Designing a minibinder against a LytR/AlgR family response regulator

A glutamate stands out at this site: it carries a negative charge on a strand that continues with leucine, isoleucine and leucine. It belongs to the target, a response regulator of the LytR/AlgR family from Tropicibacter naphthalenivorans, whose sequence here may cover only one domain.

Target sequence: MALSVEDHYVRITTTKGQELILMRLSDAVREVGDTPGAQVHRSHWVSYSQVTAARREGDRAILTLSDGQELPVSRANVAKIKEAGLLPR

The binder is a helical miniprotein of 74 residues.

Starting sequence: SVAARVAALLREMKRLVRRMRRKNAEVALYFKILTRGFERQLAAARGERRRRPERHIEREARRLIRKLRALLAE

Here is the predicted structure of the unmutated complex.
């Protein structure tokens, strides 16, 4: 599952489809609970099960999701991605 | 009222989500987040006394309940 900000909406993406819902990303992230994943950008939360590849790009990173979508990882969040084992140390 | 019908639909979505957790946790989480978002939208619409958003939420909730029931039946 991936959550992305679009204006005042959150786009929720799963293997079963996408929906837009009027809520804040912080509220949606609260609802994901203990699901293995991370907020990787101020605008994106992603479950680790959806990540098929990751690469460094300067002091940041790019994640490739199972649907081929690429999401940015902000500099502050690269350490989390390394700890999760998605990037080499 | 429209608001009462929407509230009932959201309660039904919550019941179906609990059943879905046993079958597919990702799908259950997806619908859980949608339900919470609609609850927030319903509360905002009622506070503003606006009927158009309530009818929109009703239509979307009915659509999603049909989808969720179909997924439970698979």

Nothing here is measured in the laboratory; all structures and effects on binding are a model's predictions. Each trial makes one or more substitutions in the incumbent, the best binder so far. The first incumbent is the starting design, which the model cannot place reliably on the target.

Trial 1. G to I at position 37, in the binder's second helix, is predicted to weaken binding. A bulky, branched side chain appears where there was none, but neither version has a dependable pose, so no particular clash can be blamed. The starting design stays.

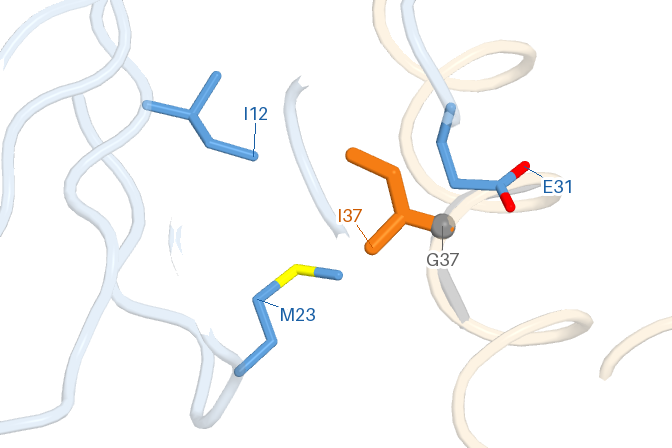
G to I at position 37 near target I12, M23 and E31, with the old binder laid onto the new pose, the old residue in gray, the new in orange and target residues in blue. These views use one predicted model apiece and draw its polar contacts as dashes; the text counts only contacts that most of the models share.

Trial 2. I to V at position 33, also in the second helix, is expected to hurt. Valine keeps the branching but offers less hydrophobic surface. Whether that is the cause is unclear, since the binder's placement remains uncertain. I33 is kept.

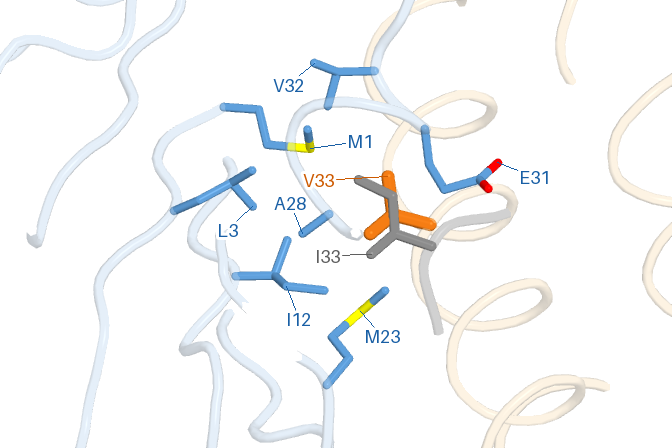
I to V at position 33, with target M1, L3, I12, M23 and A28.

Trial 3. With R to Y at position 63, in the third helix, the design is predicted to bind worse. A flexible, positive side chain gives way to a neutral ring, but there are no trustworthy contacts to compare. The arginine stays.

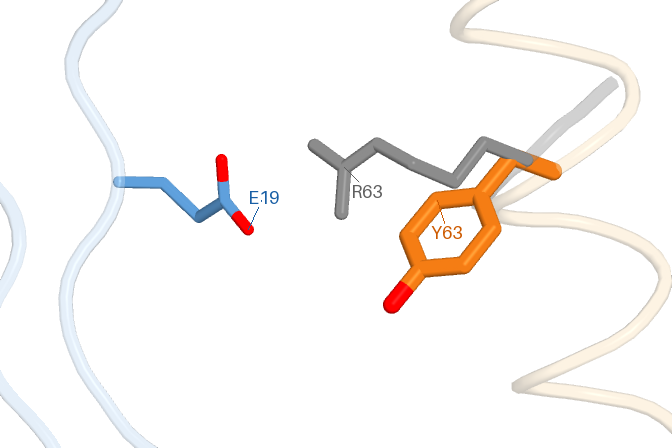
R to Y at position 63, with target E19.

Trial 4. L to Y at position 34 is predicted to be damaging. Tyrosine is larger and more polar than the leucine it replaces on the second helix. Neither design settles on the target, and the substitution is dropped.

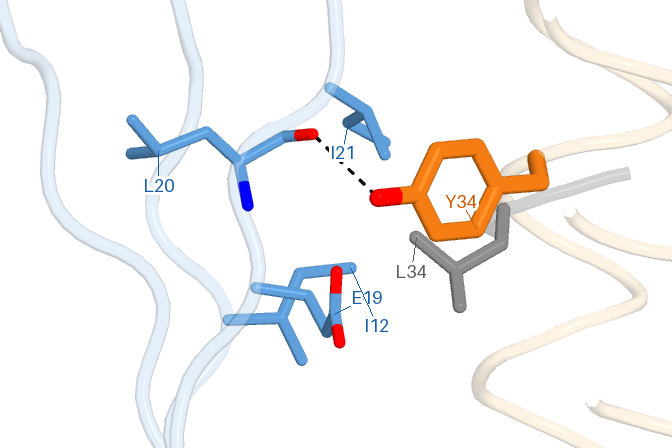
L to Y at position 34, with target I12, E19, L20 and I21.

Trial 5. E to K at position 26 is expected to hurt. It reverses a charge early in the second helix, though without a reliable pose the loss cannot be traced to a target partner. E26 remains.

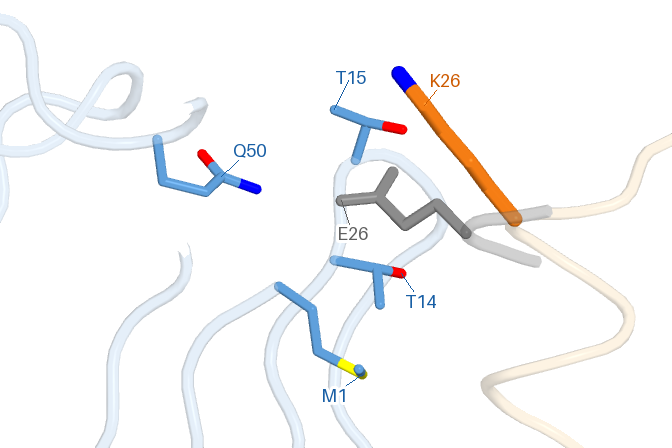
E to K at position 26, with target M1, T14, T15 and Q50.

Trial 6. L to V at position 29, in the second helix, is predicted to be tolerated, leaving binding about the same. The leucine has no assignable contacts, whereas the valine rests against target M1 and V32. A plausible hydrophobic contact need not mean a better design, and the incumbent is unchanged.

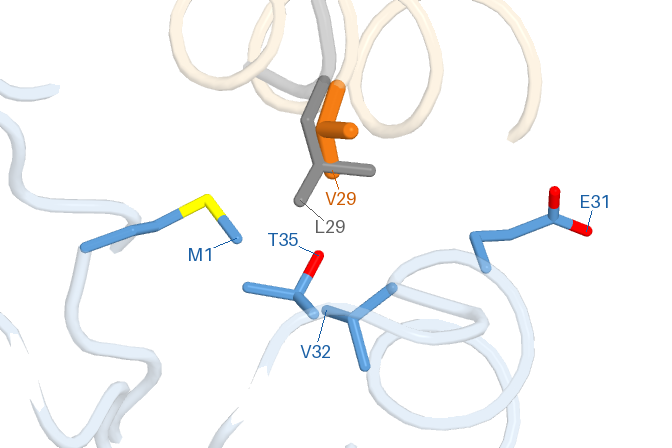
L to V at position 29, with target M1, E31, V32 and T35.

Trial 7. I to V at position 33 together with R to W at position 63 is predicted to weaken binding. No credible pose emerges to explain why. The valine is already unfavorable alone in trial 2, so the pair says little about tryptophan. Neither is kept.

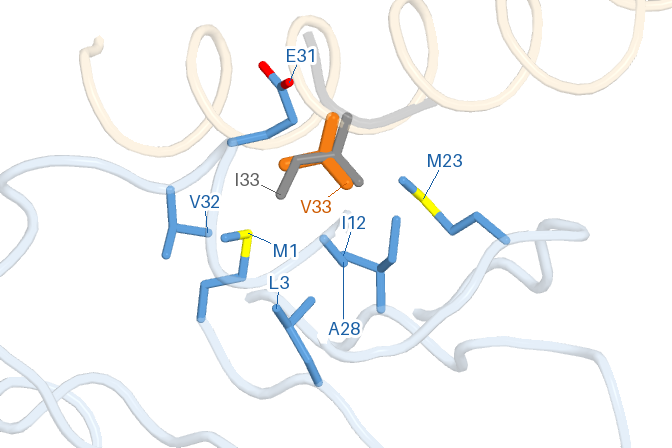
I to V at position 33, with target residues including I12, M23, E31 and V32.

Trial 8. L to N at position 34 with R to I at position 36 is predicted to be damaging. The second helix loses a hydrophobic side chain at one position and a positive charge at the other. The placement is still unresolved and the effects cannot be separated, and both are discarded.

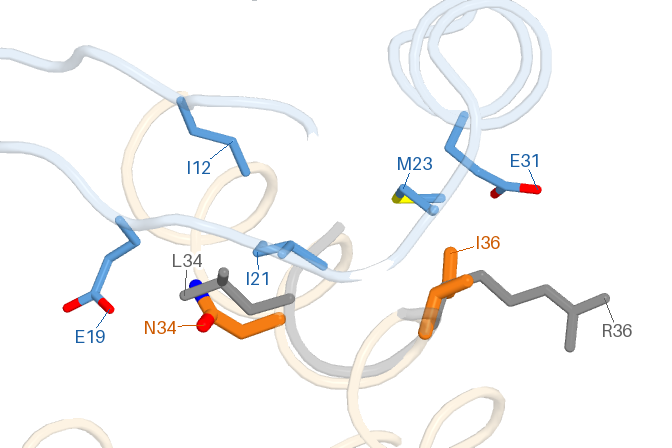
L to N at position 34 and R to I at position 36, with target I12, E19, I21, M23 and E31.

Trial 9. E to D at position 74, the binder's last residue, is expected to make little difference. Aspartate keeps the negative charge on a shorter side chain, and the binder is still not reliably docked. E74 stays.

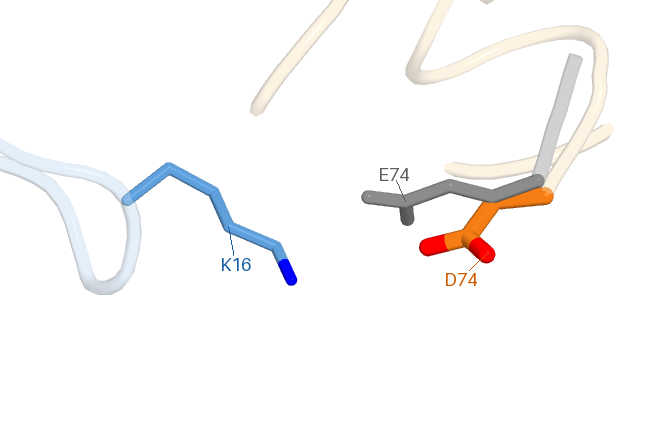
E to D at position 74, with target K16.

Trial 10. After Q to V at position 41, in the second helix, the design is predicted to bind worse. Valine lacks glutamine's hydrogen-bonding amide and is less suited to a helix, but no dependable complex shows whether either matters. The starting design remains the incumbent.

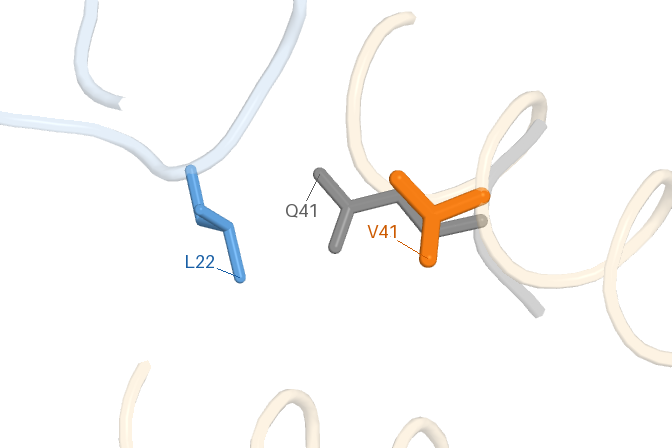
Q to V at position 41 beside target L22, with the old binder laid onto the new pose.

Trial 11. Y to N at position 30 is predicted to strengthen binding greatly. The binder now takes a definite pose, with N30 on its second helix lying against I12 and T14 on a target strand. A reasonable inference is that the tyrosine ring is too bulky here, and that a smaller side chain lets the helix settle. This design becomes the incumbent.

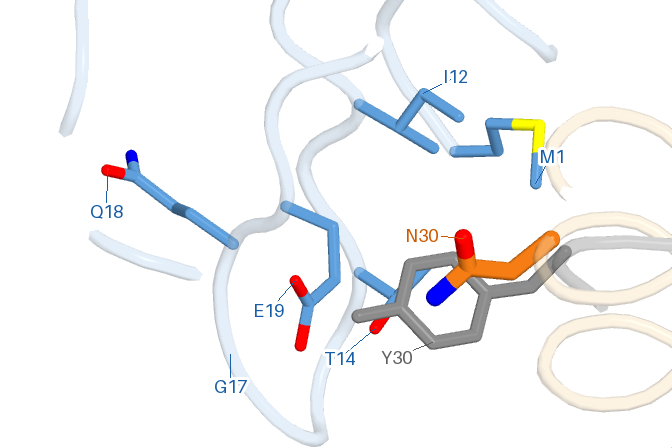
Y to N at position 30, with target M1, I12, T14 and E19.

Trial 12. L to G at position 68, in the third helix, is predicted to be advantageous. Neither residue holds a lasting contact with the target. Elsewhere, binder E60 comes close to target E19, a pairing of negative charges that should repel. The contacts do not explain the gain, and glycine usually destabilizes helices, so this makes a poor general rule. G68 is carried forward with N30.

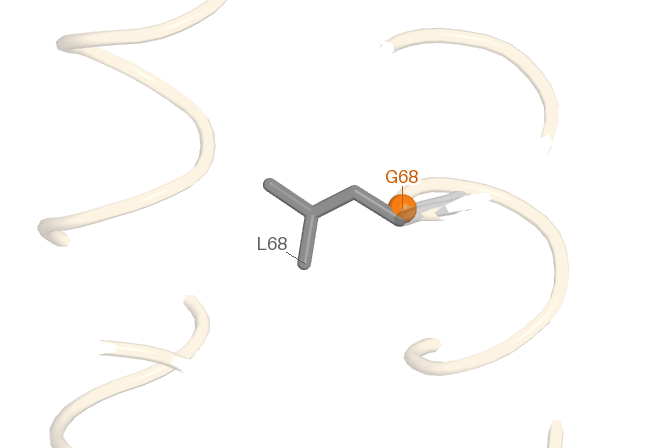
L to G at position 68, with no target residue near enough to draw.

Trial 13. L to I at position 34 is expected to hurt. Both isomers touch target I12, E19 and I21. However, binder Q41 loses its hydrogen bond to the backbone of target L22, while binder R40 gains contact with target D27. Branching nearer the backbone may shift the helix enough to disturb interactions farther along it. L34 is retained.

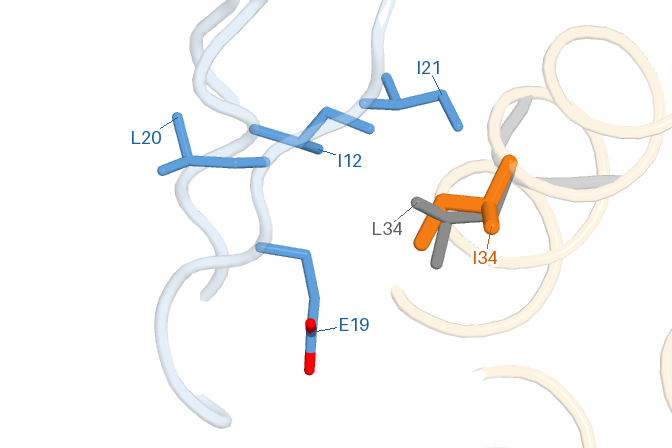
L to I at position 34, with target I12, E19, L20 and I21.

Trial 14. Combining L to K at position 34 with R to N at position 36 is predicted to be severely damaging. In the incumbent, L34 lies against target I12, E19 and I21, while R36 leans on target M23 and forms a salt bridge with target E31. The variant no longer docks reliably. A charge among the isoleucines, the missing salt bridge or both could be responsible, and the pair is rejected.

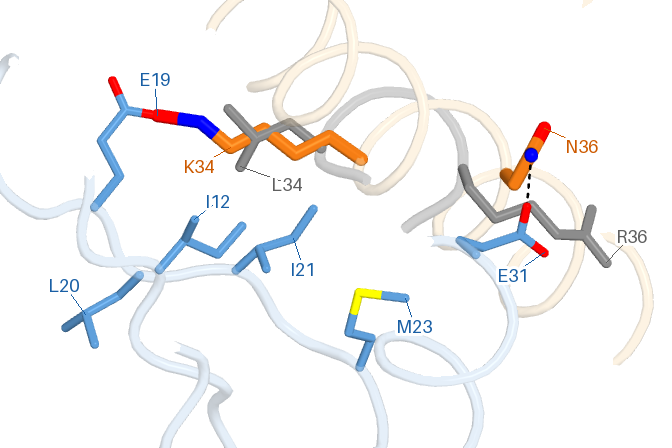
L to K at position 34 and R to N at position 36, with target I12, E19, I21, M23 and E31.

Trial 15. N to M at position 30 with P to A at position 53 is expected to help. Methionine keeps the contacts with target I12 and T14 and also reaches target E19, and binder R40 now meets target D27. Position 53 has no persistent target contact before or after, but alanine may steady the third helix better than proline. Neither substitution is tested alone, so the credit cannot be divided. Both enter the incumbent.

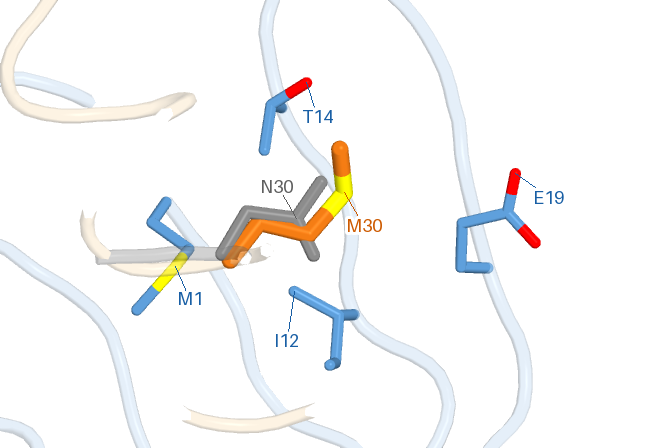
N to M at position 30, with target M1, I12, T14 and E19.

Trial 16. With M to H at position 30, the design is predicted to bind far worse. Histidine still touches target I12, T14 and E19, but binder I33 loses contact with target L3, and a new salt bridge from binder R40 to target E31 does not compensate. Taken with the original tyrosine, this suggests that rigid rings fit here less well than asparagine or methionine. M30 stays.

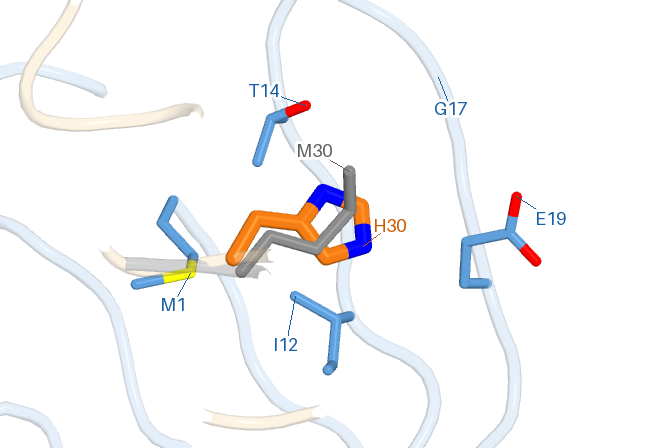
M to H at position 30, with target M1, I12, T14, G17 and E19.

Trial 17. G to P at position 37 with E to Q at position 74 is predicted to weaken binding sharply. Glycine only grazes target I21, L22 and M23, whereas proline presses against I21 and M23. Binder K32 loses its hydrogen bond to the backbone of target E31, and binder I33 parts from target M1 and L3, as might follow if proline distorts the helix. Meanwhile, the salt bridge from E74 to target K16 fades to a glancing contact with glutamine. Either substitution could contribute, and neither is kept.

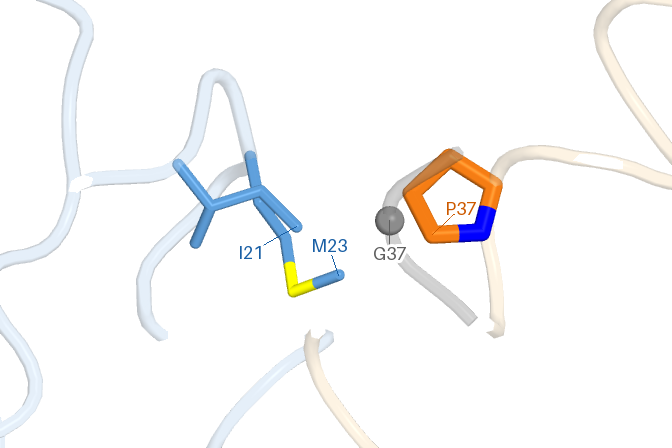
G to P at position 37, with target I21 and M23.

The best design overall is that of trial 15. It differs from the start by Y to M at position 30, P to A at position 53 and L to G at position 68. It is predicted to bind far better than the start, through a confidently modelled interface.

Final sequence: SVAARVAALLREMKRLVRRMRRKNAEVALMFKILTRGFERQLAAARGERRRRAERHIEREARRLIRKGRALLAE

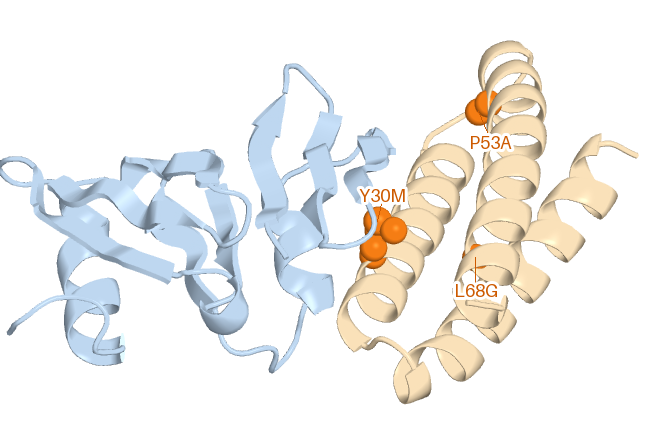
The final complex, with the target in pale blue, the binder in pale orange and the side chains that differ from the start as orange spheres.

The predictions favor a binder that lays a hydrophobic helical face across this target. On the second helix, L29 covers target M1, V32 and T35, and I33 sits among target M1, L3, I12, M23 and A28. Binder L34 and F38 meet target I21, with leucine preferred over isoleucine or tyrosine at position 34. Position 30 gives the clearest lesson: a side chain without a ring, such as asparagine or methionine, is favored against target I12 and T14.

Around this core, the modelled interface uses polar side chains and complementary charges. Binder R36 and R40 pair with target E31 and D27 respectively, R63 and K67 on the third helix pair with target E19, and binder E74 pairs with target K16. Binder E26 hydrogen-bonds to target T15 and the backbone of M1. Several of these roles rest on the modelled structure alone.

The predictions argue against a ring at position 30, a shorter side chain at 33, charge reversal at 26, valine at 41 and tyrosine at 63. They favor keeping glycine at 37, where the helix passes close to the target. Less certainly, because the evidence comes from paired substitutions, they also argue against polar residues at 34, proline at 37 and loss of the charges at 36 and 74.